Designing a nanobody against arsenate reductase

The target is arsenate reductase: MNSPGDTMKTPPHVLFVCVKNGGKSQMAAGLMNNIAGDSVDVASGGTKPGTSLNQLSVDSLAELGIDISEGSPKPVTPADLEAADVVVTLGREAKVHAPDGTRLETWDTDEPSERGIDGIERMRLVRDDISERVKDLLSRLQS

The starting nanobody, numbered sequentially along its chain: DVQLVESGGGLVQPGGSLRLSCAASESISSVYLIAWYRQGPGEQRELVAVIRKDEKAFYADSVKGRFTISRDNAKNMVYLLMSNLRPEDTAVYYCNRSRNAPWGQGTQVTVSS

Here is the predicted structure of the unmutated complex.
């Protein structure tokens, strides 16, 4: 039972944004939800959302027991940005206008295709890079 | 929602085999994935194996080639067949839909000479 002096805080709200919201931002949200559960409120969106999830992203998270298969790409809305305590863009192409008081971070995530790595191997490396960044952000939110 | 109950654990010699069962309270035919996890003494719970509803399976490196996960939708069961068991496989084993879903009691596997 929480006392008045230990006010129960609402979970921080984290919004992950990429261009299409079919891959990286969906993976980041899935990874954060898996690690933190009810300790955070997590959402994702796209600046130019696609029509479907990236199947390699879905497959790579399934390898970790994380199910994002029922998600779908959706646009980032002004309401999403207003609700967020932290907005994270994945990649340099996704640009958003963060409201006053909202923390904005840009993650320049690894791109293994630049060194000839493709397919599921590429996606595993992207996933693992995002996973480490998610853990780091969680540690900063919980300190 | 779906309750999952683990069974089939026990004491086994190194090199032995054991089949764990995960019984679901409701149909699992539409459940996208179910996974086995394990937790050794003083350790964090770790993912062991995953099975998708299309029956594609994934394994932790430490168990690959030795463990086989399967599902029987008609019986609402998921199985973990463990072969060539080692002392480091000693743990309580759990099945679950996700890390954040309620955990069952688990089933103890002890591999000892």
């Amino acid at each position: 039972m929480n006392s008045p002096g230990d006010t129960m805080k609402t979970p921080p709200h984290v919004l992950f944004v990429c261009v299409k919201n079919g891959g990286k931002s969906q993976m980041a949200a899935g990874l954060m939800n898996n690690i933190a559960g009810d300790s955070v409120d997590v959402a994702s969106g796209g600046t130019k959302p696609g029509t479907s999830l990236n199947q390699l992203s879905v497959d790579s998270l399934a390898e970790l027991g994380i199910d994002i298969s029922e998600g779908s790409p959706k646009p980032v809305t002004p309401a999403d940005l207003e609700a967020a305590d932290v907005v994270v863009t994945l990649g340099r192409e996704a640009k958003v206008h963060a409201p006053d008081g909202t923390r904005l971070e840009t993650w320049d995530t690894d791109e293994p295709s630049e060194r000839g790595i493709d397919g599921i191997e590429r996606m595993r490396l992207v996933r693992d890079d995002i996973s480490e960044r998610v853990k780091d952000l969680l540690s900063r939110l919980q300190s | 929602d779906v309750q999952l109950v683990e069974s089939g654990g026990g004491l086994v010699q190194p090199g032995g085999s054991l089949r764990l069962s995960c019984a679901a309270s409701e149909s699992i035919s539409s459940v996208y994935l179910i996974a086995w996890y394990r937790q050794g003494p003083g350790e964090q719970r770790e993912l062991v194996a995953v099975i998708r509803k299309d029956e594609k399976a994934f394994y932790a490196d430490s168990v690959k080639g030795r463990f086989t996960i399967s599902r029987d939708n008609a019986k609402n069961m998921v199985y973990l067949l463990m072969s060539n068991l080692r002392p480091e496989d000693t743990a309580v084993y759990y099945c679950n839909r996700s890390r954040n879903a309620p955990w069952g009691q688990g089933t103890q596997v002890t591999v000892s000479s």

Every structure and binding change here is computed rather than measured, and reflects how a prediction rates each variant's interface.

The first candidate, Y32R+L33N+V50Y+N100H, is predicted to weaken binding sharply. In the starting design, which is the parent until something improves on it, the binder's CDR1 residue Tyr32 rests against the target's Asp67 and Ser69, and its neighbor Leu33 against Ala62, Gly65 and Asp67. The binder's Val50 grazes the same patch, while its Asn100 hydrogen bonds to the backbone of the target's Asn33. With all four changed, the nanobody cannot be placed reliably, so no single swap can be blamed.

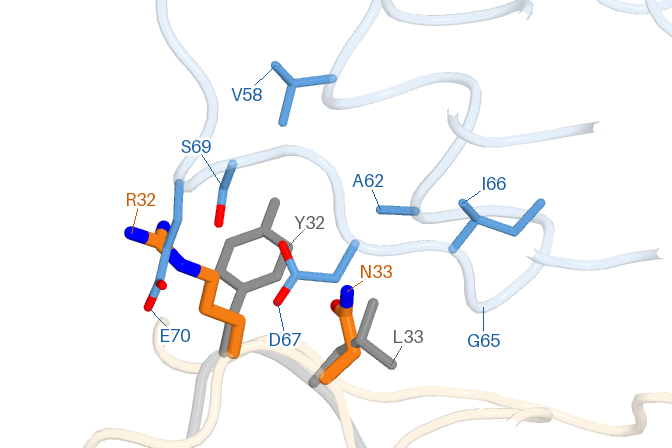
Y32R and L33N overlaid on the parent's pose near the target's Ala62, Gly65, Asp67 and Ser69, with old side chains gray, new ones orange and target residues blue. These views use one predicted model apiece and draw its polar contacts as dashes; the discussion ignores those that don't recur across predictions.

V50W is predicted to destabilize the complex severely. The binder's Val50, in CDR2, only brushes the target's Ala62, Glu63 and Gly65, and with tryptophan there no dependable binding position emerges. A light contact need not mean spare room, and the large double ring probably does not fit.

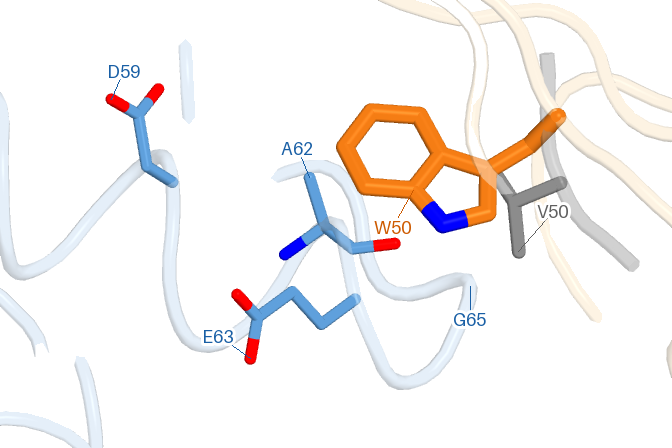
V50W beside the target's Asp59, Ala62, Glu63 and Gly65.

Y32W leaves predicted binding essentially unchanged. The tryptophan keeps tyrosine's contacts with the target's Asp67 and Ser69 and also reaches Val58 and Ala62. Nearby, the binder's Leu33 picks up the target's Ile66, and its Val50 settles against Gly65. The position accepts a bigger ring, but the added contacts bring no clear benefit, and tyrosine stays.

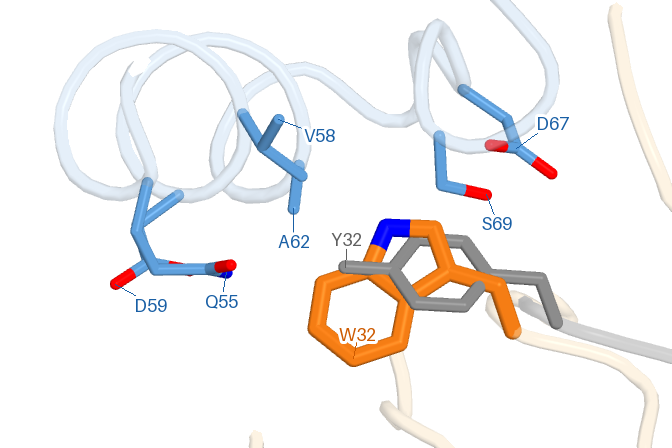
Y32W with the target's Val58, Ala62, Asp67 and Ser69.

R99V is predicted to strengthen binding, and it becomes the parent. At this CDR3 position, both the old arginine and the new valine lie against Asn34, in a helix of the target, so the contacts do not explain the gain. Arginine forms no salt bridge here, and a compact side chain may offer the same contact with less flexibility to lose.

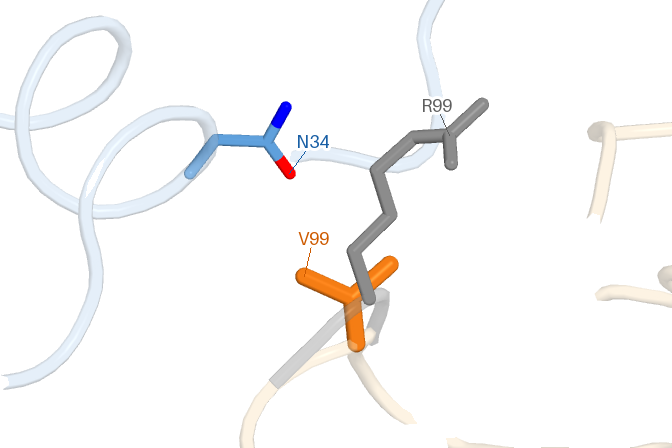
R99V next to the target's Asn34.

With V31I, the predicted stability of the complex hardly moves. Neither valine nor isoleucine at this CDR1 position makes lasting contact with the target, so the extra carbon seems to have nothing to act on. The swap is not kept.

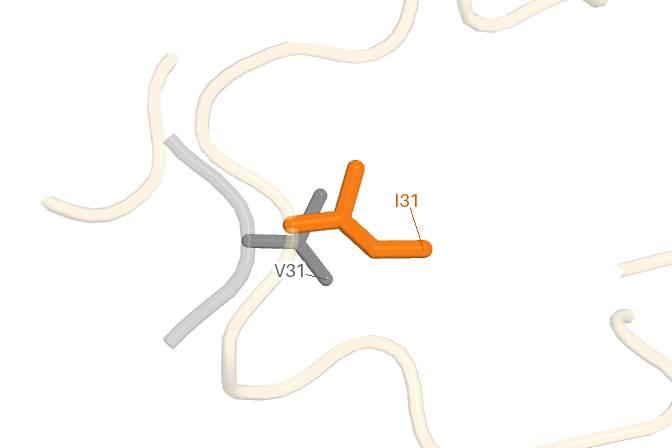
V31I, with no target residue close enough to be drawn.

Y32F+L33V+R52P+F58W is predicted to weaken binding greatly. In the parent, the binder's Tyr32 and Leu33 cover the target's surface around Ala62 and Asp67. In CDR2, the binder's Arg52 forms a salt bridge with the target's Asp59 and touches Ala62, while its Phe58 leans on Glu63. The candidate has no trustworthy docked arrangement. Proline could distort CDR2 and the shorter valine could leave a gap, but the effects cannot be separated.

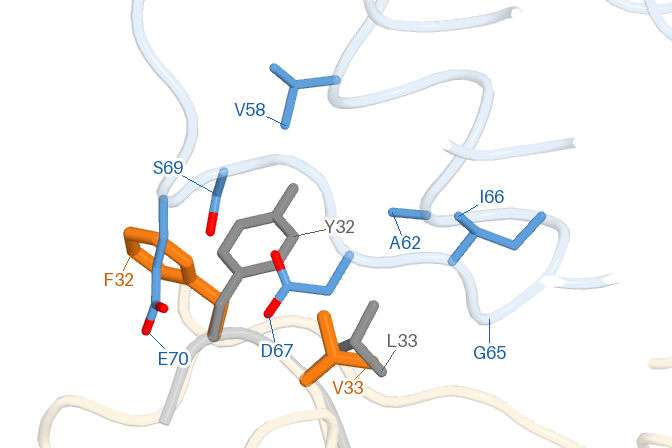
Y32F and L33V overlaid on the parent's pose, near the target's Val58, Ala62, Gly65, Asp67 and Ser69.

V99L, a change of one carbon, is predicted to destabilize the complex markedly. Leucine still touches the target's Asn34, and the binder's Leu47 even gains a contact with the target's Gly65, so the contacts leave the loss unexplained. Size alone is an unlikely cause, since the longer arginine was tolerated. Shape may matter: valine branches next to the backbone, leucine farther out.

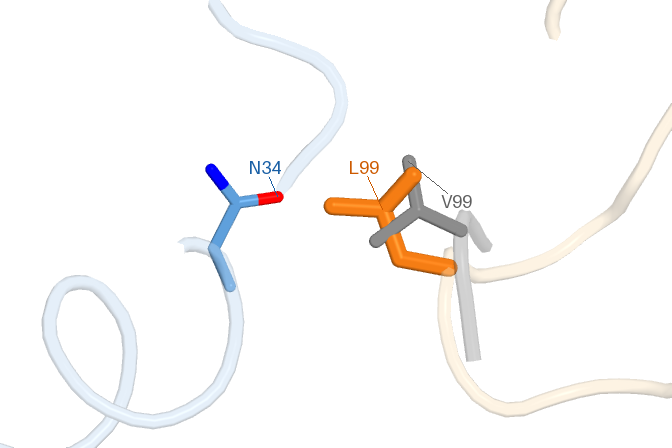
V99L next to the target's Asn34.

For L33A+R52P+F58G+V99F, the prediction is much weaker binding, with no settled position on the target. The swaps cut back the binder's Leu33 and Phe58, which touch the target's Ala62 and Glu63 respectively, remove the salt bridge to Asp59, and put a ring where valine meets Asn34. Losing so much contact surface is a plausible cause, though no swap is isolated.

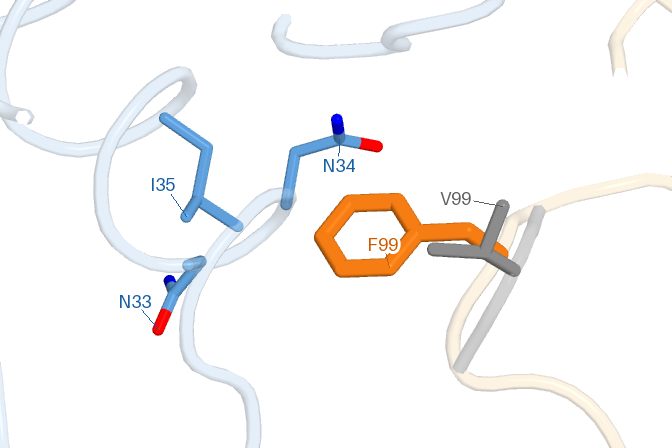
V99F overlaid on the parent's pose, beside the target's Asn33, Asn34 and Ile35.

R52L is predicted to stabilize the complex and is carried forward alongside R99V. The binder gives up its salt bridge to the target's Asp59 and retains only the contact with Ala62. An exposed salt bridge can be worth little, because both charges are already well served by water and a long side chain must be held still. That may be why a shorter, uncharged residue does better here.

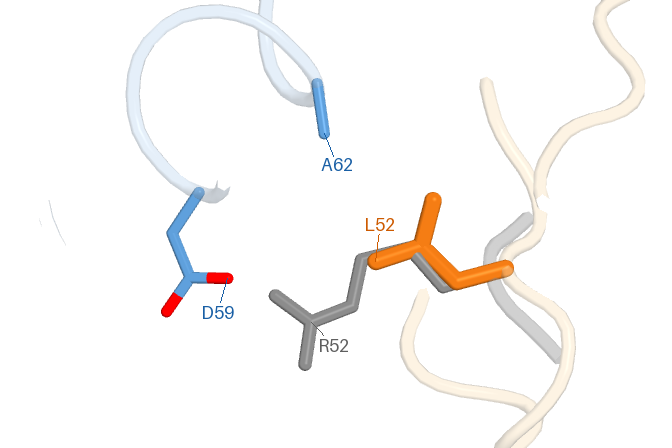
R52L with the target's Asp59 and Ala62.

Y32S+F58N+V99A+N100L is predicted to weaken binding drastically, and where it would sit is uncertain. It removes two binder rings, Tyr32 from the target's Val58, Asp67 and Ser69, and Phe58 from Ala62 and Glu63. It also changes both CDR3 residues facing the target's Asn33 and Asn34. Any of these losses could contribute.

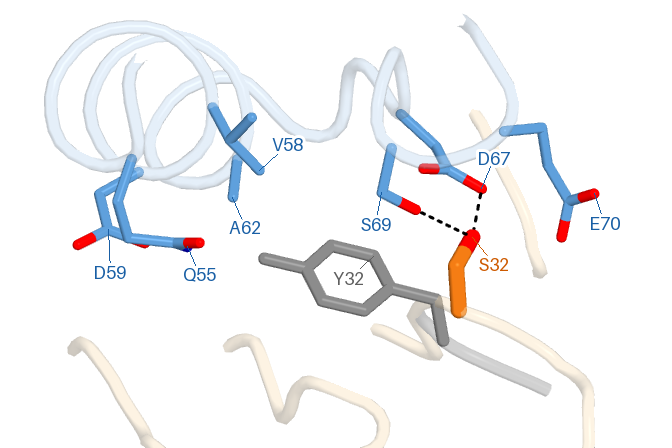
Y32S with the target's Val58, Ala62, Asp67 and Ser69.

A large predicted loss of stability follows from S29F+L33V+I34M+F58Y. The binder's Ser29 and Ile34 have no persistent target contacts, whereas its Leu33 and Phe58 both touch the target's Ala62. The variant gives no reliable complex to inspect. The cause might be at the interface or in the shape of CDR1, where three of the swaps fall.

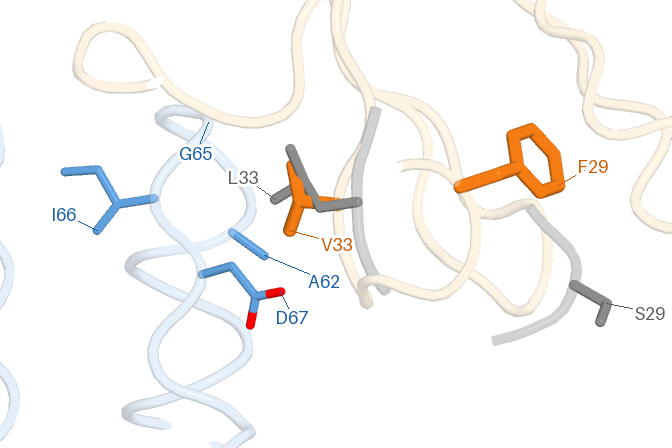
L33V and S29F, with the target's Ala62, Gly65, Ile66 and Asp67.

F58N on its own is predicted to weaken binding substantially. Phenylalanine lies across the target's helical Ala62 and Glu63, but asparagine reaches only Glu63, and the binder's Leu52 loses its contact with Ala62 as well. The ring appears to cover this helix and support a neighbor in a way that a small polar group cannot.

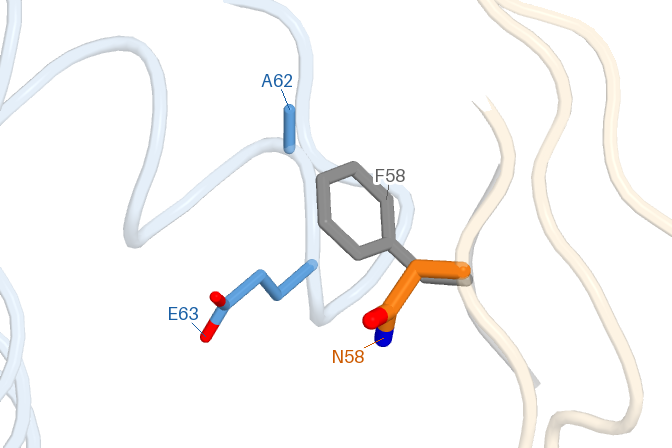
F58N beside the target's Ala62 and Glu63.

L52N makes little difference to predicted binding. Asparagine gives up leucine's contact with the target's Ala62, but the binder's Leu33 gains Ile66, its Val50 closes on Gly65, and its Lys56 forms a salt bridge with Asp59. These adjustments may offset the loss, which suggests that a greasy contact at position 52 is dispensable. The parent keeps leucine.

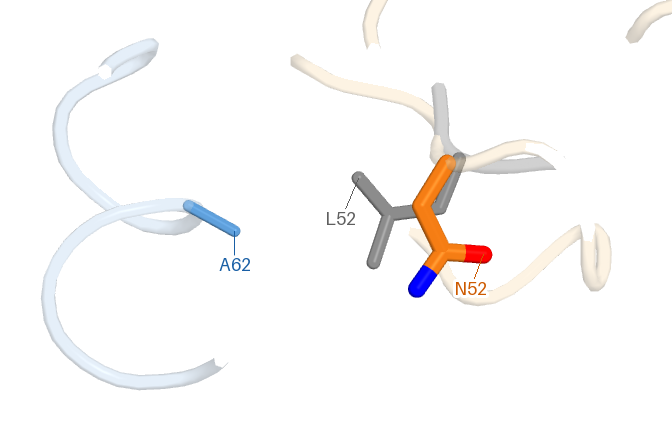
L52N near the target's Ala62.

N100Y is predicted to destabilize the complex heavily. The binder's Asn100 hydrogen bonds to the backbone of the target's Asn33, while tyrosine touches Asn33, Asn34, Ala36 and Gly37 and hydrogen bonds to their backbone. These richer contacts do not account for the result. Fitting the ring might strain CDR3 or shift the rest of the interface.

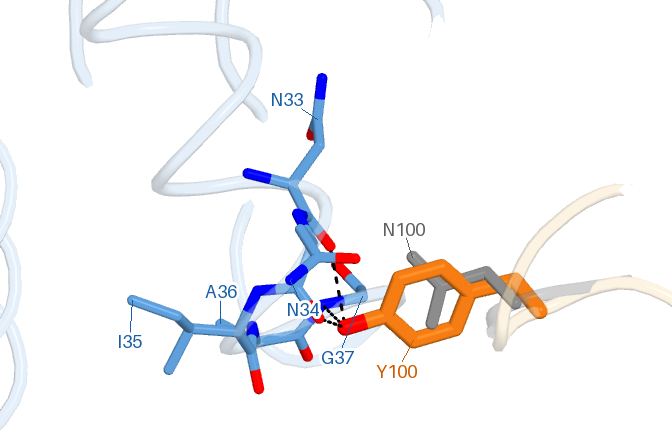
N100Y alongside the target's Asn33, Asn34, Ala36 and Gly37.

Y32L+L33V+V50P+V99S is predicted to weaken binding. The binder's Leu32 touches the target's Ala62 and Asp67 but misses Val58 and Ser69, which tyrosine reached, and its Val33 keeps Gly65 and Asp67 but loses Ala62. At binder position 50, proline skims the target as valine did, and at 99, serine hydrogen bonds to the target's Asn34 and its backbone. Thinner CDR1 coverage may outweigh those new bonds, although the swaps are only seen together.

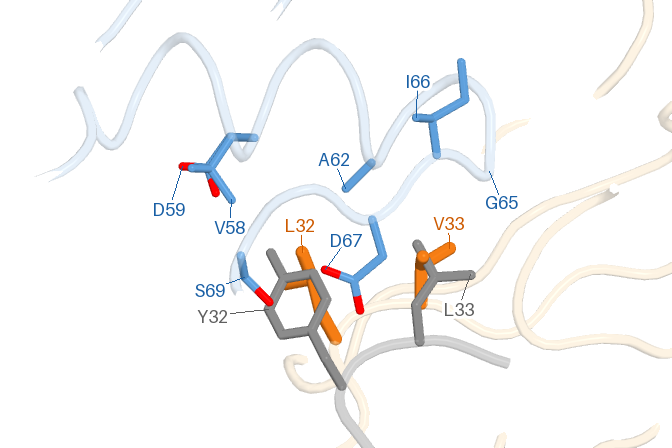
Y32L and L33V with the target's Val58, Ala62, Gly65, Asp67 and Ser69.

Y32F+K56R+F58Y+S98D is predicted to strengthen binding and becomes the parent. The binder's Phe32 holds the target's Val58, Asp67 and Ser69 and adds Ala62. Its Arg56 forms a salt bridge with Asp59, where lysine had no regular contact. Its Tyr58 keeps Glu63 but not Ala62, and its Asp98, like the serine before it, stays clear of the target. The salt bridge is a possible contributor, but the gain belongs to the set. Y32F and F58Y each appeared in a much poorer candidate, so a bad combination need not condemn every swap in it.

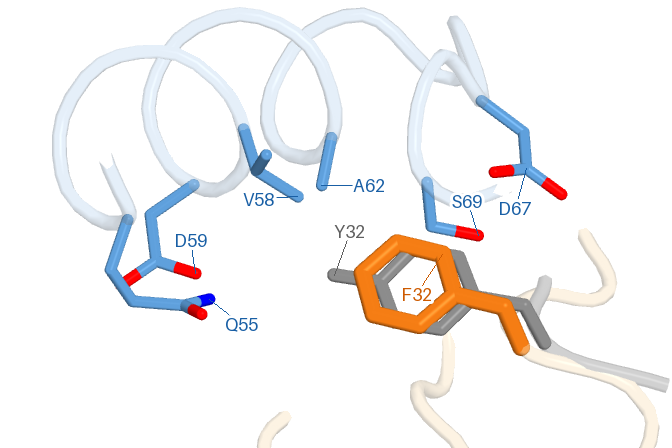
Y32F with the target's Val58, Ala62, Asp67 and Ser69.

L52F is predicted to destabilize the complex profoundly. The binder's Leu52 sits against the target's Ala62, and with phenylalanine in its place the binding position becomes unclear. Leucine, asparagine and flexible arginine have all been accommodated here, so a rigid ring probably crowds the helix or neighboring binder residues.

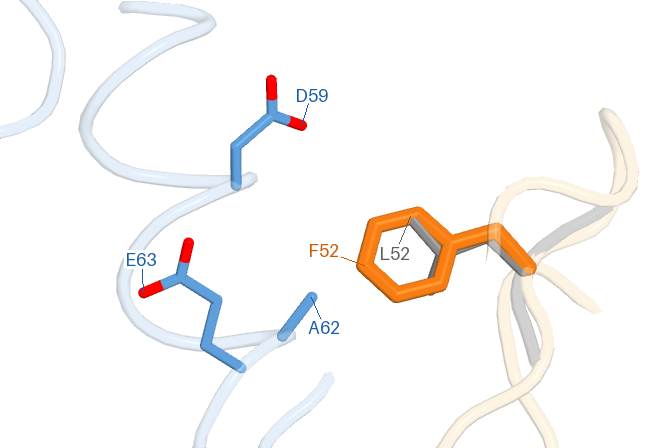
L52F near the target's Asp59, Ala62 and Glu63.

The best design overall carries Y32F+R52L+K56R+F58Y+S98D+R99V. It is predicted to bind far more strongly than the starting nanobody, and its interface is modelled with confidence.

Its sequence: DVQLVESGGGLVQPGGSLRLSCAASESISSVFLIAWYRQGPGEQRELVAVILKDERAYYADSVKGRFTISRDNAKNMVYLLMSNLRPEDTAVYYCNRDVNAPWGQGTQVTVSS

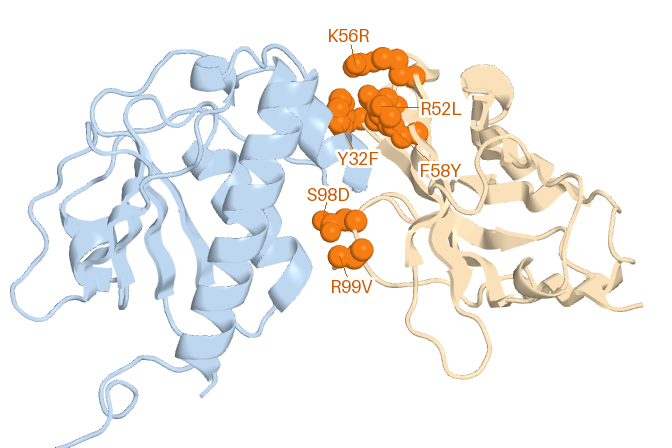
The whole final complex, with the target pale blue, the binder pale orange and side chains that differ from the start as orange spheres.

The predictions favor a binder that covers the target's helix from Val58 to Leu64 and the following loop out to Ser69. That means an aromatic ring at binder position 32, the original leucine at 33, and phenylalanine or tyrosine at 58 against the target's Glu63. The binder's framework Leu47, never varied, meets the target's Leu64. At binder position 52, they favor a medium-sized, uncharged residue, with leucine and asparagine about equal. The best design pairs the target's Asp59 with the binder's Arg56, though that swap's own worth is unknown. Facing the target's Asn33 and Asn34, the preferred binder residues are valine at 99 and asparagine at 100.

The predictions disfavor tryptophan at binder position 50, phenylalanine at 52, asparagine at 58, leucine at 99 and tyrosine at 100. Every candidate that replaced the binder's Leu33 also did worse, always in company with other swaps. On this surface, side chains of the right shape seem to count for more than extra contacts.